Binding a Hydrophobic and Basic Surface on a Halomonas DUF4129 Protein

The site on this DUF4129 domain-containing protein from Halomonas poses two chemical problems at once. It begins as a largely apolar helix, which offers little to hydrogen bond with, and ends among lysines and arginines, whose charges are costly to take out of water. A single 66-residue minibinder has to span both. All structures and binding effects described here are predicted by computation, and none has been measured.

The target sequence is MADILSWTSLAMTGAGLFVGHILGRKQEKDNRNYHALVPIKEKLYAALDNKRDYVGWQAPTEEDIHRAIARLSKKKALKLSPLFSEYIDAQTFCLRTSEYGEPDFTVEQMSRYRQAADDLLKNL

The starting binder sequence is SEIEKIIKISLIISYIYLIEYAYNEVMKDYDEDEVPDDDDKEILKDLELFISIMLSIISSLIAELQ

Here is the predicted structure of the unmutated complex.
């Protein structure tokens, strides 16, 4: 009786610590990815909330996205890669200006940018 | 004794539950088409090792009941 209860307690404690180690490593990874994406998320909220007809200074830049990718796990970066690529491509068209400094993009290009930004934000 | 049998059955049930809990918590955020990275592979290796050890202990307890 006493010997089996003692070994039972030790085995359950060991099993619990093993599970705690596994889940702790998973949570640490999730936290790293979360913190890498916070700056992008904040800037996307600000950019989408204003509903401007141009790309404002508050929007995430290509450099902001590359900085986030460098901090993300490989799996998370691969999952978000098509959304990041579409956002950067759509933004590039909306940053064009004429030789007189006026916006040189269409309403359709701006609509594509807002859609890309919204799609990216929803998947962060 | 009957008390020892009850303790062994309770342990088997508890270990099965702990396996299911650990597996579900690790796998709940994984899509079936996700590619594991190095951290995922190490977490999955630890989970596999844990399950293997627990199944060995469960098998031993079942053998003792017979």
């Amino acid at each position: 009786m006493a010997d089996i209860l003692s070994w039972t307690s030790l085995a359950m404690t060991g099993a619990g610590l093993f599970v705690g180690h596994i889940l702790g490593r998973k949570q640490e990874k999730d936290n790293r990815n979360y913190h890498a994406l916070v700056p992008i998320k904040e800037k996307l909220y600000a950019a989408l909330d204003n509903k401007r007809d141009y790309v404002g200074w508050q929007a995430p830049t290509e450099e902001d996205i590359h900085r986030a990718i460098a901090r993300l796990s490989k799996k998370k970066a691969l999952k978000l890669s098509p959304l990041f690529s579409e956002y950067i491509d759509a933004q590039t068209f909306c940053l064009r200006t004429s030789e007189y400094g006026e916006p040189d993009f269409t309403v359709e290009q701006m609509s594509r940018y807002r859609q890309a930004a919204d799609d990216l934000l929803k998947n962060l | 004794s009957e008390i020892e049998k009850i303790i062994k059955i309770s342990l088997i049930i508890s270990y099965i539950y702990l396996i299911e809990y650990a597996y579900n918590e690790v796998m709940k955020d994984y899509d079936e088409d996700e590619v594991p990275d190095d951290d995922d592979k190490e977490i999955l290796k630890d989970l596999e090792l844990f399950i293997s050890i627990m199944l060995s202990i469960i098998s031993s307890l079942i053998a003792e009941l017979q």

The binder lays two helices along the target helix, while its acidic connecting loop and the start of its second helix face the basic region. Each variant is made from, and compared with, the working design, meaning the best so far. Residues belong to the binder unless assigned to the target.

Versus the starting design, Leu18Ala/Val35Arg/Phe50His is probably the weaker binder, and it is set aside. Leu18, in the first helix, lies against target Ala15 and Val19, whereas alanine only grazes the latter. In the second helix, His50 keeps the phenylalanine's contacts with target Ala15 and Phe18 but loses target Val19 and Ile22. Arg35 in the loop finds no lasting partner, and the pose shifts. Thinner packing at position 18 or a polar ring on an apolar surface could explain the decline.

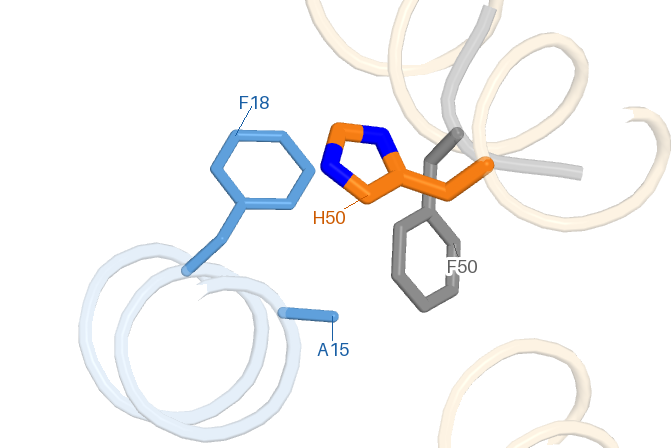
Phe50His beside target Ala15 and Phe18, with the old binder laid onto the new pose, the old side chain gray, the new one orange and target residues blue. Each close-up shows one of several predicted models, with close polar atoms joined by dashes; the text follows the consensus of the predictions, so the two can differ.

Asp29Trp/Asp37Tyr/Asp40Trp is expected to lower affinity sharply and is discarded. In the working design, Asp29 pairs with target Lys26, Asp37 with target Lys29, and Asp40 with target Lys29 and Lys75. The variant cannot be placed reliably on the target, plausibly because bulky neutral rings cannot replace these salt bridges.

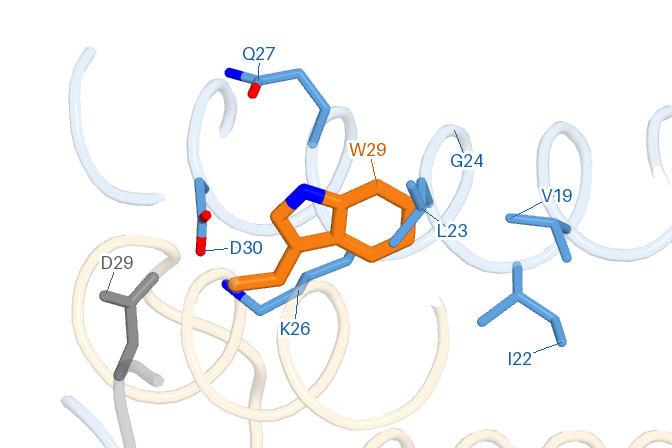
Asp29Trp laid onto the earlier design's pose, near target Leu23, Lys26 and Asp30.

In Glu4Met/Tyr30Asp/Ile53Val, predicted binding is about as strong as in the working design, which stays unchanged. Met4 settles against target Met1 and Ile4, where glutamate only brushed the former, and Asp30 turns a glancing contact with target Lys75 into a salt bridge. Val53 loses a marginal contact with target Phe18. Meanwhile Ile3 leaves target Met1 and Asp29 parts from target Lys26, so gains and losses may cancel.

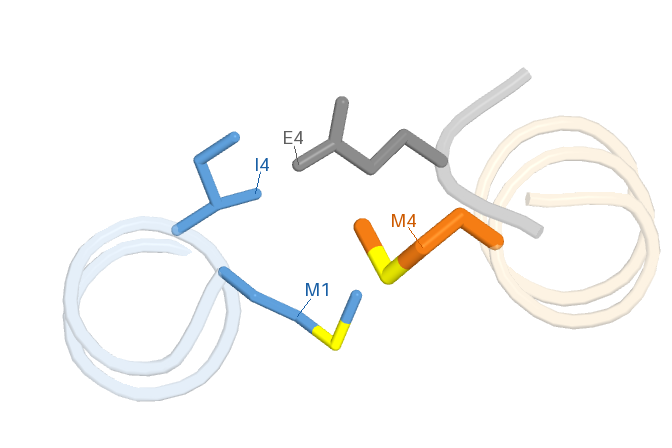
Glu4Met with target Met1 and Ile4.

For Asp29Ser/Leu47Arg, predicted affinity falls steeply, and neither mutation is kept. No dependable pose emerges. Serine cannot reproduce the salt bridge from Asp29 to target Lys26, although the preceding variant loses that bridge without net harm. Leu47 lies just within reach of target Ile22, and an arginine there may be unwelcome so near apolar and basic target side chains.

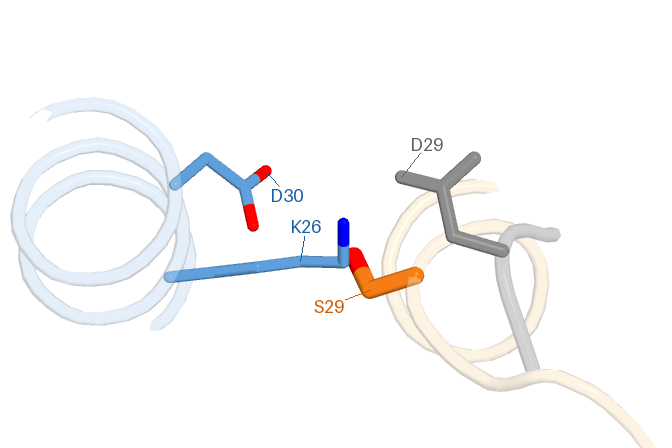
Asp29Ser laid onto the earlier design's pose, near target Lys26 and Asp30.

Leu11Tyr/Tyr15Phe/Asp39Glu is probably a stronger binder than the working design, and takes its place. Tyr11 keeps the leucine's contact with target Thr8 and extends to target Met12. Phe15, lacking the hydroxyl, rests on target Ala11 as well as Met12. Glu39 preserves the salt bridge to target Arg32 while its longer chain lies against target Lys29. Elsewhere, Ile7 gains target Leu5 and Leu61 gains target Trp7. Broader packing with no sacrifice of charge is a likely explanation, though no single mutation can be credited.

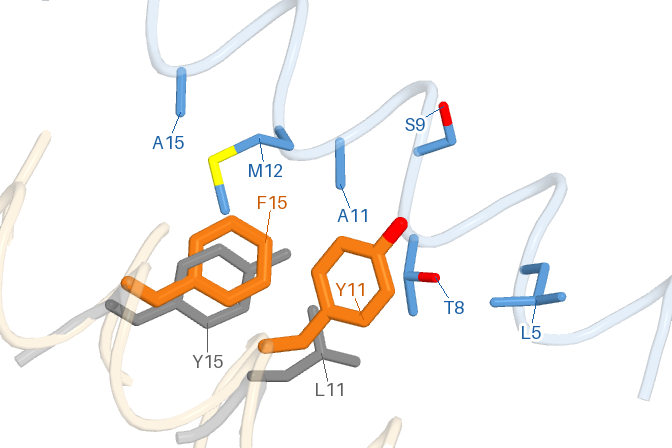
Tyr15Phe and Leu11Tyr with target Thr8, Ala11 and Met12.

Leu18Phe/Leu49His/Phe50Asp is expected to reduce affinity greatly and is rejected. In the working design, Leu18 only skims target Met12 and Ala15, but Leu49 covers target Phe18, and Phe50 sits among target Ala15, Phe18, Val19 and Ile22. The variant has no trustworthy pose. Burying a carboxylate in that patch should be costly, and the polar His49 or bulkier Phe18 of the binder may add to the penalty.

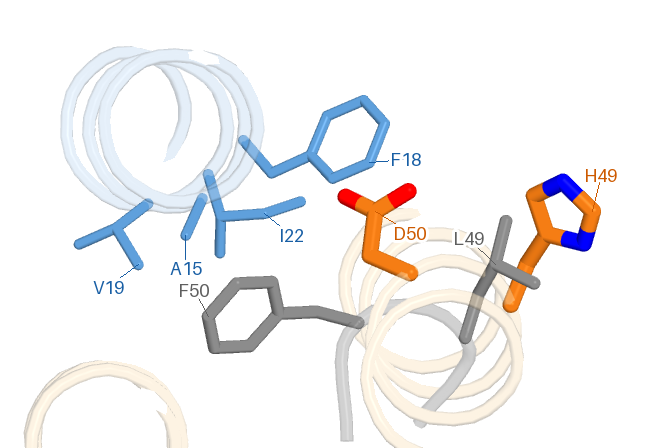
Phe50Asp and Leu49His with target Ala15, Phe18, Val19 and Ile22.

In Tyr11Leu/Asp46Glu/Ile57Gln, modelled binding roughly matches that of the working design, which is retained. Leu11 holds target Thr8 and Met12 and adds target Trp7. Glu46 keeps the aspartate's hydrogen bond to target His21, contact with target Ile22 and salt bridge to target Arg25. Gln57 and Leu61 draw away from target Trp7, and Phe15 from target Ala11, while the first helix gains contacts with target Ile4 and Met12. Positions 11 and 46 seem to tolerate substitutes that do the same job.

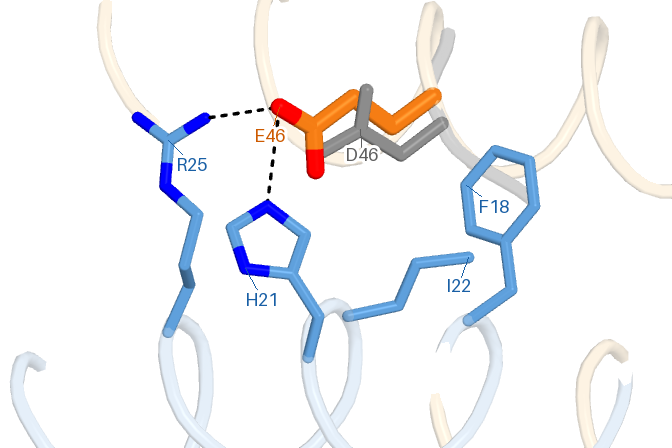
Asp46Glu with target Phe18, His21, Ile22 and Arg25.

For Phe15Asp/Tyr21Asn/Leu49Asp, computed affinity drops far below that of the working design, which stands. The original side chains all cover apolar surface: Phe15 on target Ala11 and Met12, Tyr21 on target Val19 and Leu23, and Leu49 on target Phe18. The new contacts cannot be assigned with confidence, but short, strongly hydrated side chains are presumably poor partners for this face.

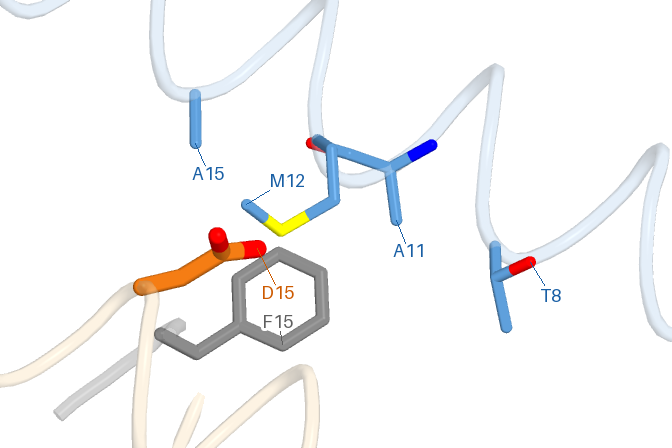
Phe15Asp with target Thr8, Ala11, Met12 and Ala15.

Against the working design, Phe15Met/Ile43Phe/Ile57Phe is probably the weaker binder and is not adopted. Met15 retains target Met12 but gives up target Ala11, to which Phe57 moves from target Trp7. Phe43 adds target Lys29 to the isoleucine's contacts with target Arg25 and Lys26. Glu34 gains a salt bridge to target Lys79, and Phe50 loses target Ile22. These mixed changes do not clearly explain the decline.

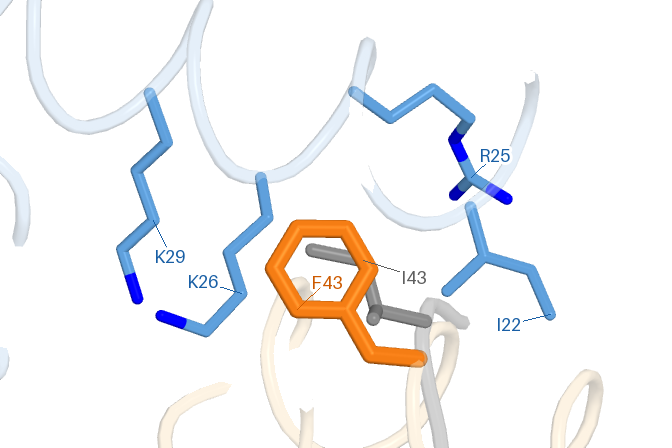
Ile43Phe with target Ile22, Arg25, Lys26 and Lys29.

Phe15Ile/Ala22Phe/Asp40Trp is expected to weaken binding severely and is dropped. Without a reliable pose, only the old contacts offer clues. Ala22 sits directly against target Val19, where a ring may not fit, and a branched isoleucine may cover target Ala11 and Met12 less well than Phe15. Trp40 also removes the charge that pairs with target Lys29 and Lys75.

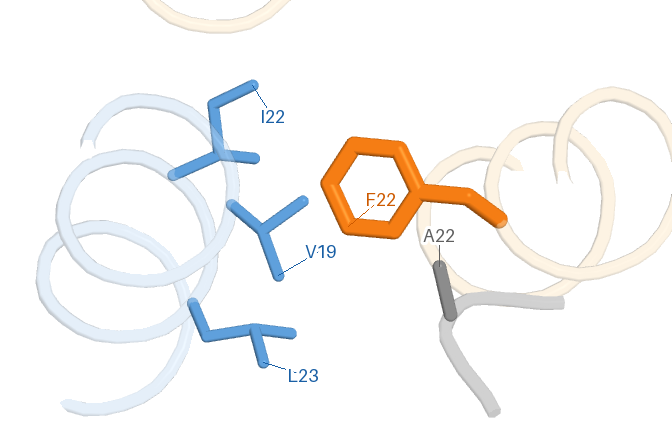
Ala22Phe with target Val19, Ile22 and Leu23.

In Lys8Glu/Asp40Ser/Glu42Asp, predicted binding is far weaker, so the working design remains. Lys8 had rested on target Ile4, Glu42 had only grazed target Arg25, and Asp40 had bridged to target Lys29 and Lys75. The variant's placement is uncertain. Since a small serine at position 40 accompanies a large loss just as tryptophan does, the missing charge is a reasonable suspect, although that change is never made alone.

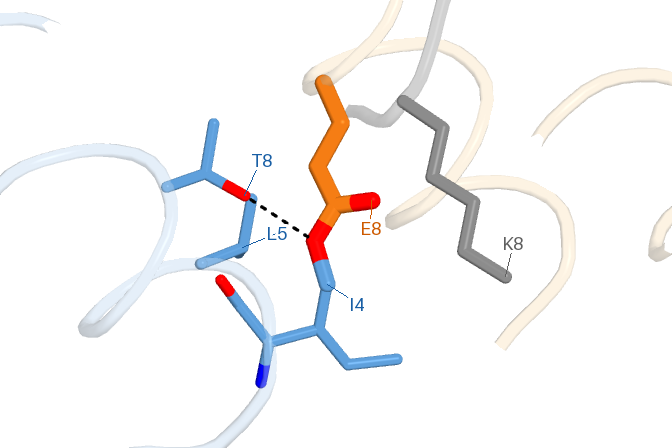
Lys8Glu with target Ile4, Leu5 and Thr8.

For Ile9Lys/Tyr30Trp, predicted affinity rises, and this becomes the working design. Position 9 has no stable contact with the target before or after, and Trp30, like the tyrosine, merely brushes target Lys75. Elsewhere, Glu34 gains a salt bridge to target Lys79 and Leu61 leaves target Trp7. The mutated residues' own contacts do not account for the gain, which may be indirect.

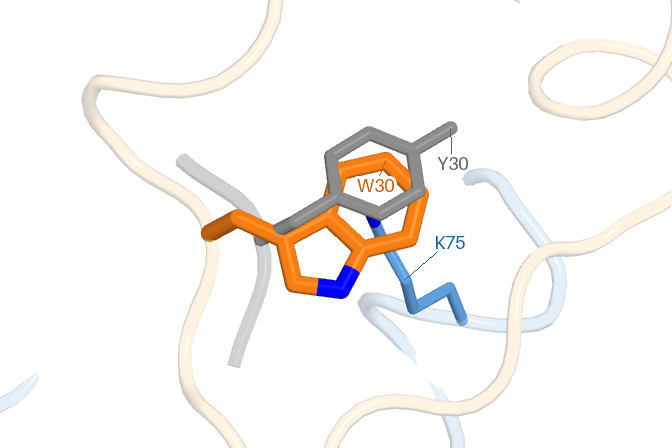
Tyr30Trp with target Lys75.

Glu25Gln/Glu42Tyr/Leu61Val is probably a weaker binder than the new working design and is not carried forward. Gln25 lies against target Leu23 as glutamate did, and Val61 reaches target Trp7, where leucine had skimmed target Ile4 and Thr8. Tyr42, however, forfeits the salt bridge that Glu42 now makes with target Arg25, and Asp31 separates from target Lys79. The lost charge pairs may outweigh the extra packing near the end of the second helix.

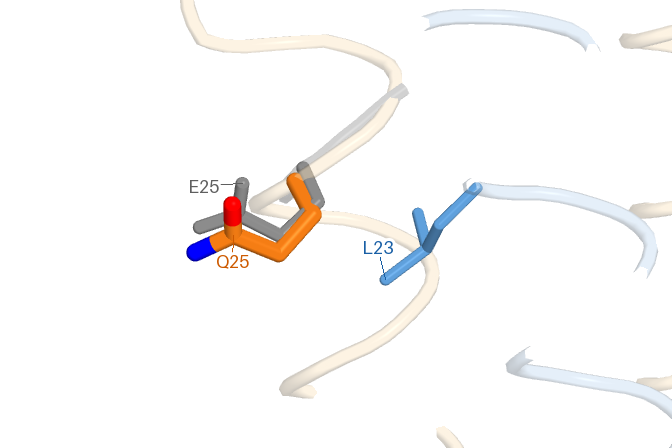
Glu25Gln with target Leu23.

Phe15His/Tyr21Lys/Glu42Gln is expected to lower affinity by a wide margin and is discarded. His15 keeps target Met12 but loses target Ala11, and Lys21 abandons the tyrosine's place on target Val19 and Leu23. Gln42 still touches target Arg25 but cannot form the salt bridge. Ala22, Asp31 and Ile43 also lose contacts. The variant appears mismatched to both regions, being more polar along the apolar helix and less acidic beside the basic residues.

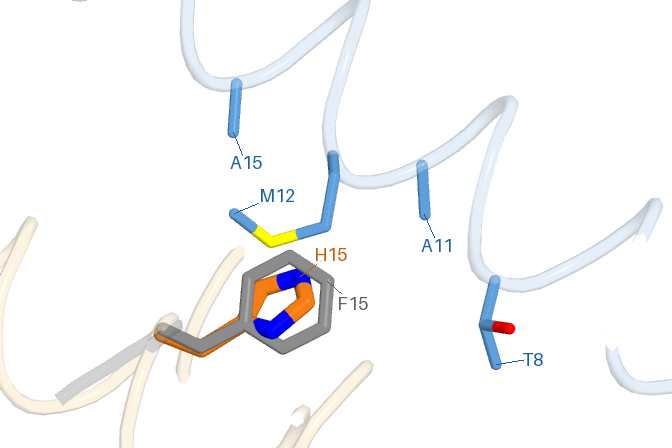
Phe15His with target Thr8, Ala11, Met12 and Ala15.

In Glu4Asn/Asp37Val, modelled binding is weaker than in the working design, which is kept. Asn4 loosens the glutamate's contact with target Met1. Asp37 had paired with target Lys29 and lain against target Lys75, whereas valine holds neither. Asp31 and Glu34 also lose their bridges to target Lys79, which suggests that Asp37 helps to position the surrounding loop.

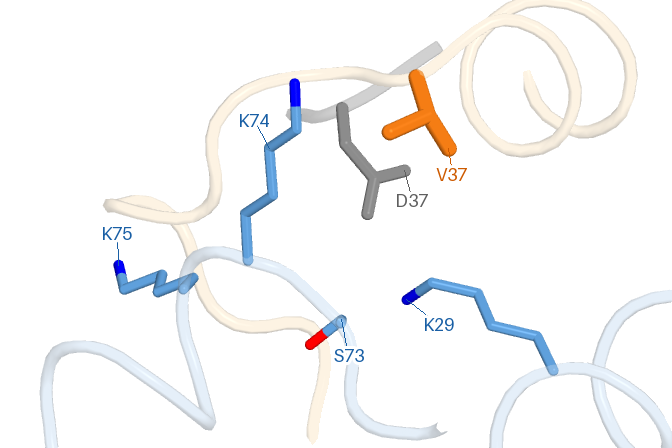
Asp37Val with target Lys29, Ser73, Lys74 and Lys75.

For Glu25Phe/Glu34Asp/Phe50Ala, computed affinity rises, and all three mutations are adopted. Phe25 extends from target Leu23 onto target Lys26, whose methylene chain can suit an aromatic ring. Asp34 preserves the bridges to target Lys75 and Lys79. Ala50 retains only target Phe18 from the phenylalanine's broad patch. Leu18, Trp30 and Val35 gain contacts with target Val19, Lys75 and Leu78, respectively, while Tyr21 loses target Val19, Asp40 its bridge to target Lys75, and Ile43 target Lys26. Closer packing in and around the loop may be responsible. The large ring at position 50 is evidently dispensable in this setting, though its removal is not shown to help.

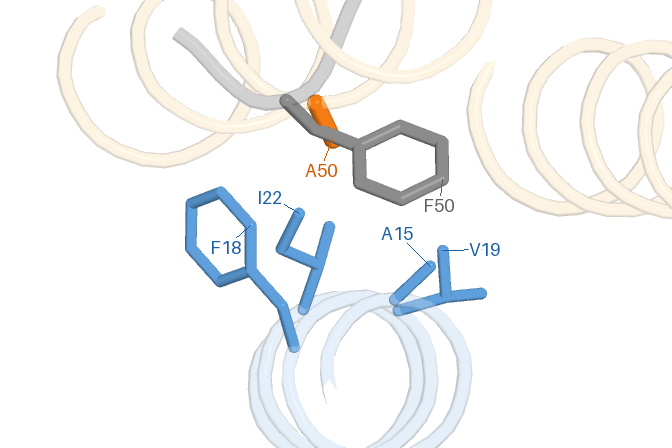
Phe50Ala with target Ala15, Phe18, Val19 and Ile22.

This variant is the best overall. It has a confidently modelled interface and is predicted to bind far better than the start, from which it differs by Ile9Lys/Leu11Tyr/Tyr15Phe/Glu25Phe/Tyr30Trp/Glu34Asp/Asp39Glu/Phe50Ala.

Its sequence is SEIEKIIKKSYIISFIYLIEYAYNFVMKDWDEDDVPDDEDKEILKDLELAISIMLSIISSLIAELQ

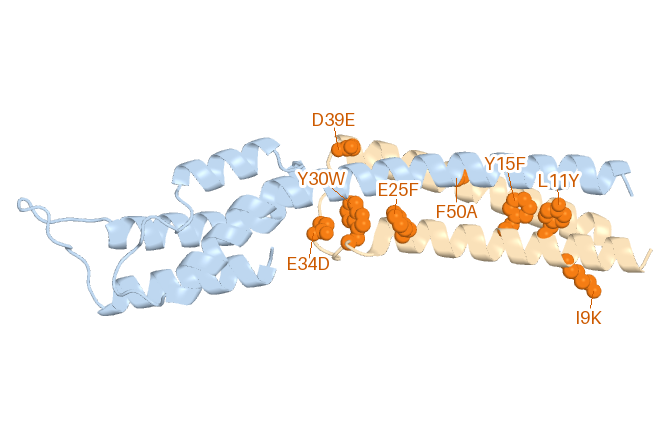
The whole final complex, with the target pale blue, the binder pale orange and side chains that differ from the start as orange spheres.

Because the mutations come in groups, preferences at single positions remain inferences. Along the target helix from Thr8 to Leu23, the predictions favor a continuous hydrophobic face: tyrosine or leucine at binder position 11, phenylalanine at 15, leucine at 18 and 49, aromatic rings at 21 and 25, and a small residue at 22. Position 50 accepts phenylalanine or alanine, so apolar character seems to matter more there than size.

Around the basic region, the predictions favor carboxylates: Glu42 and either acid at 46 for target Arg25, Asp37 and Asp40 for target Lys29, Glu39 for target Arg32, and loop acids at 29, 31 and 34 for target Lys26, Lys75 and Lys79. They argue against charged or strongly polar residues on the hydrophobic face, added bulk at position 22, and neutral replacements for the acids at 37, 40 and 42.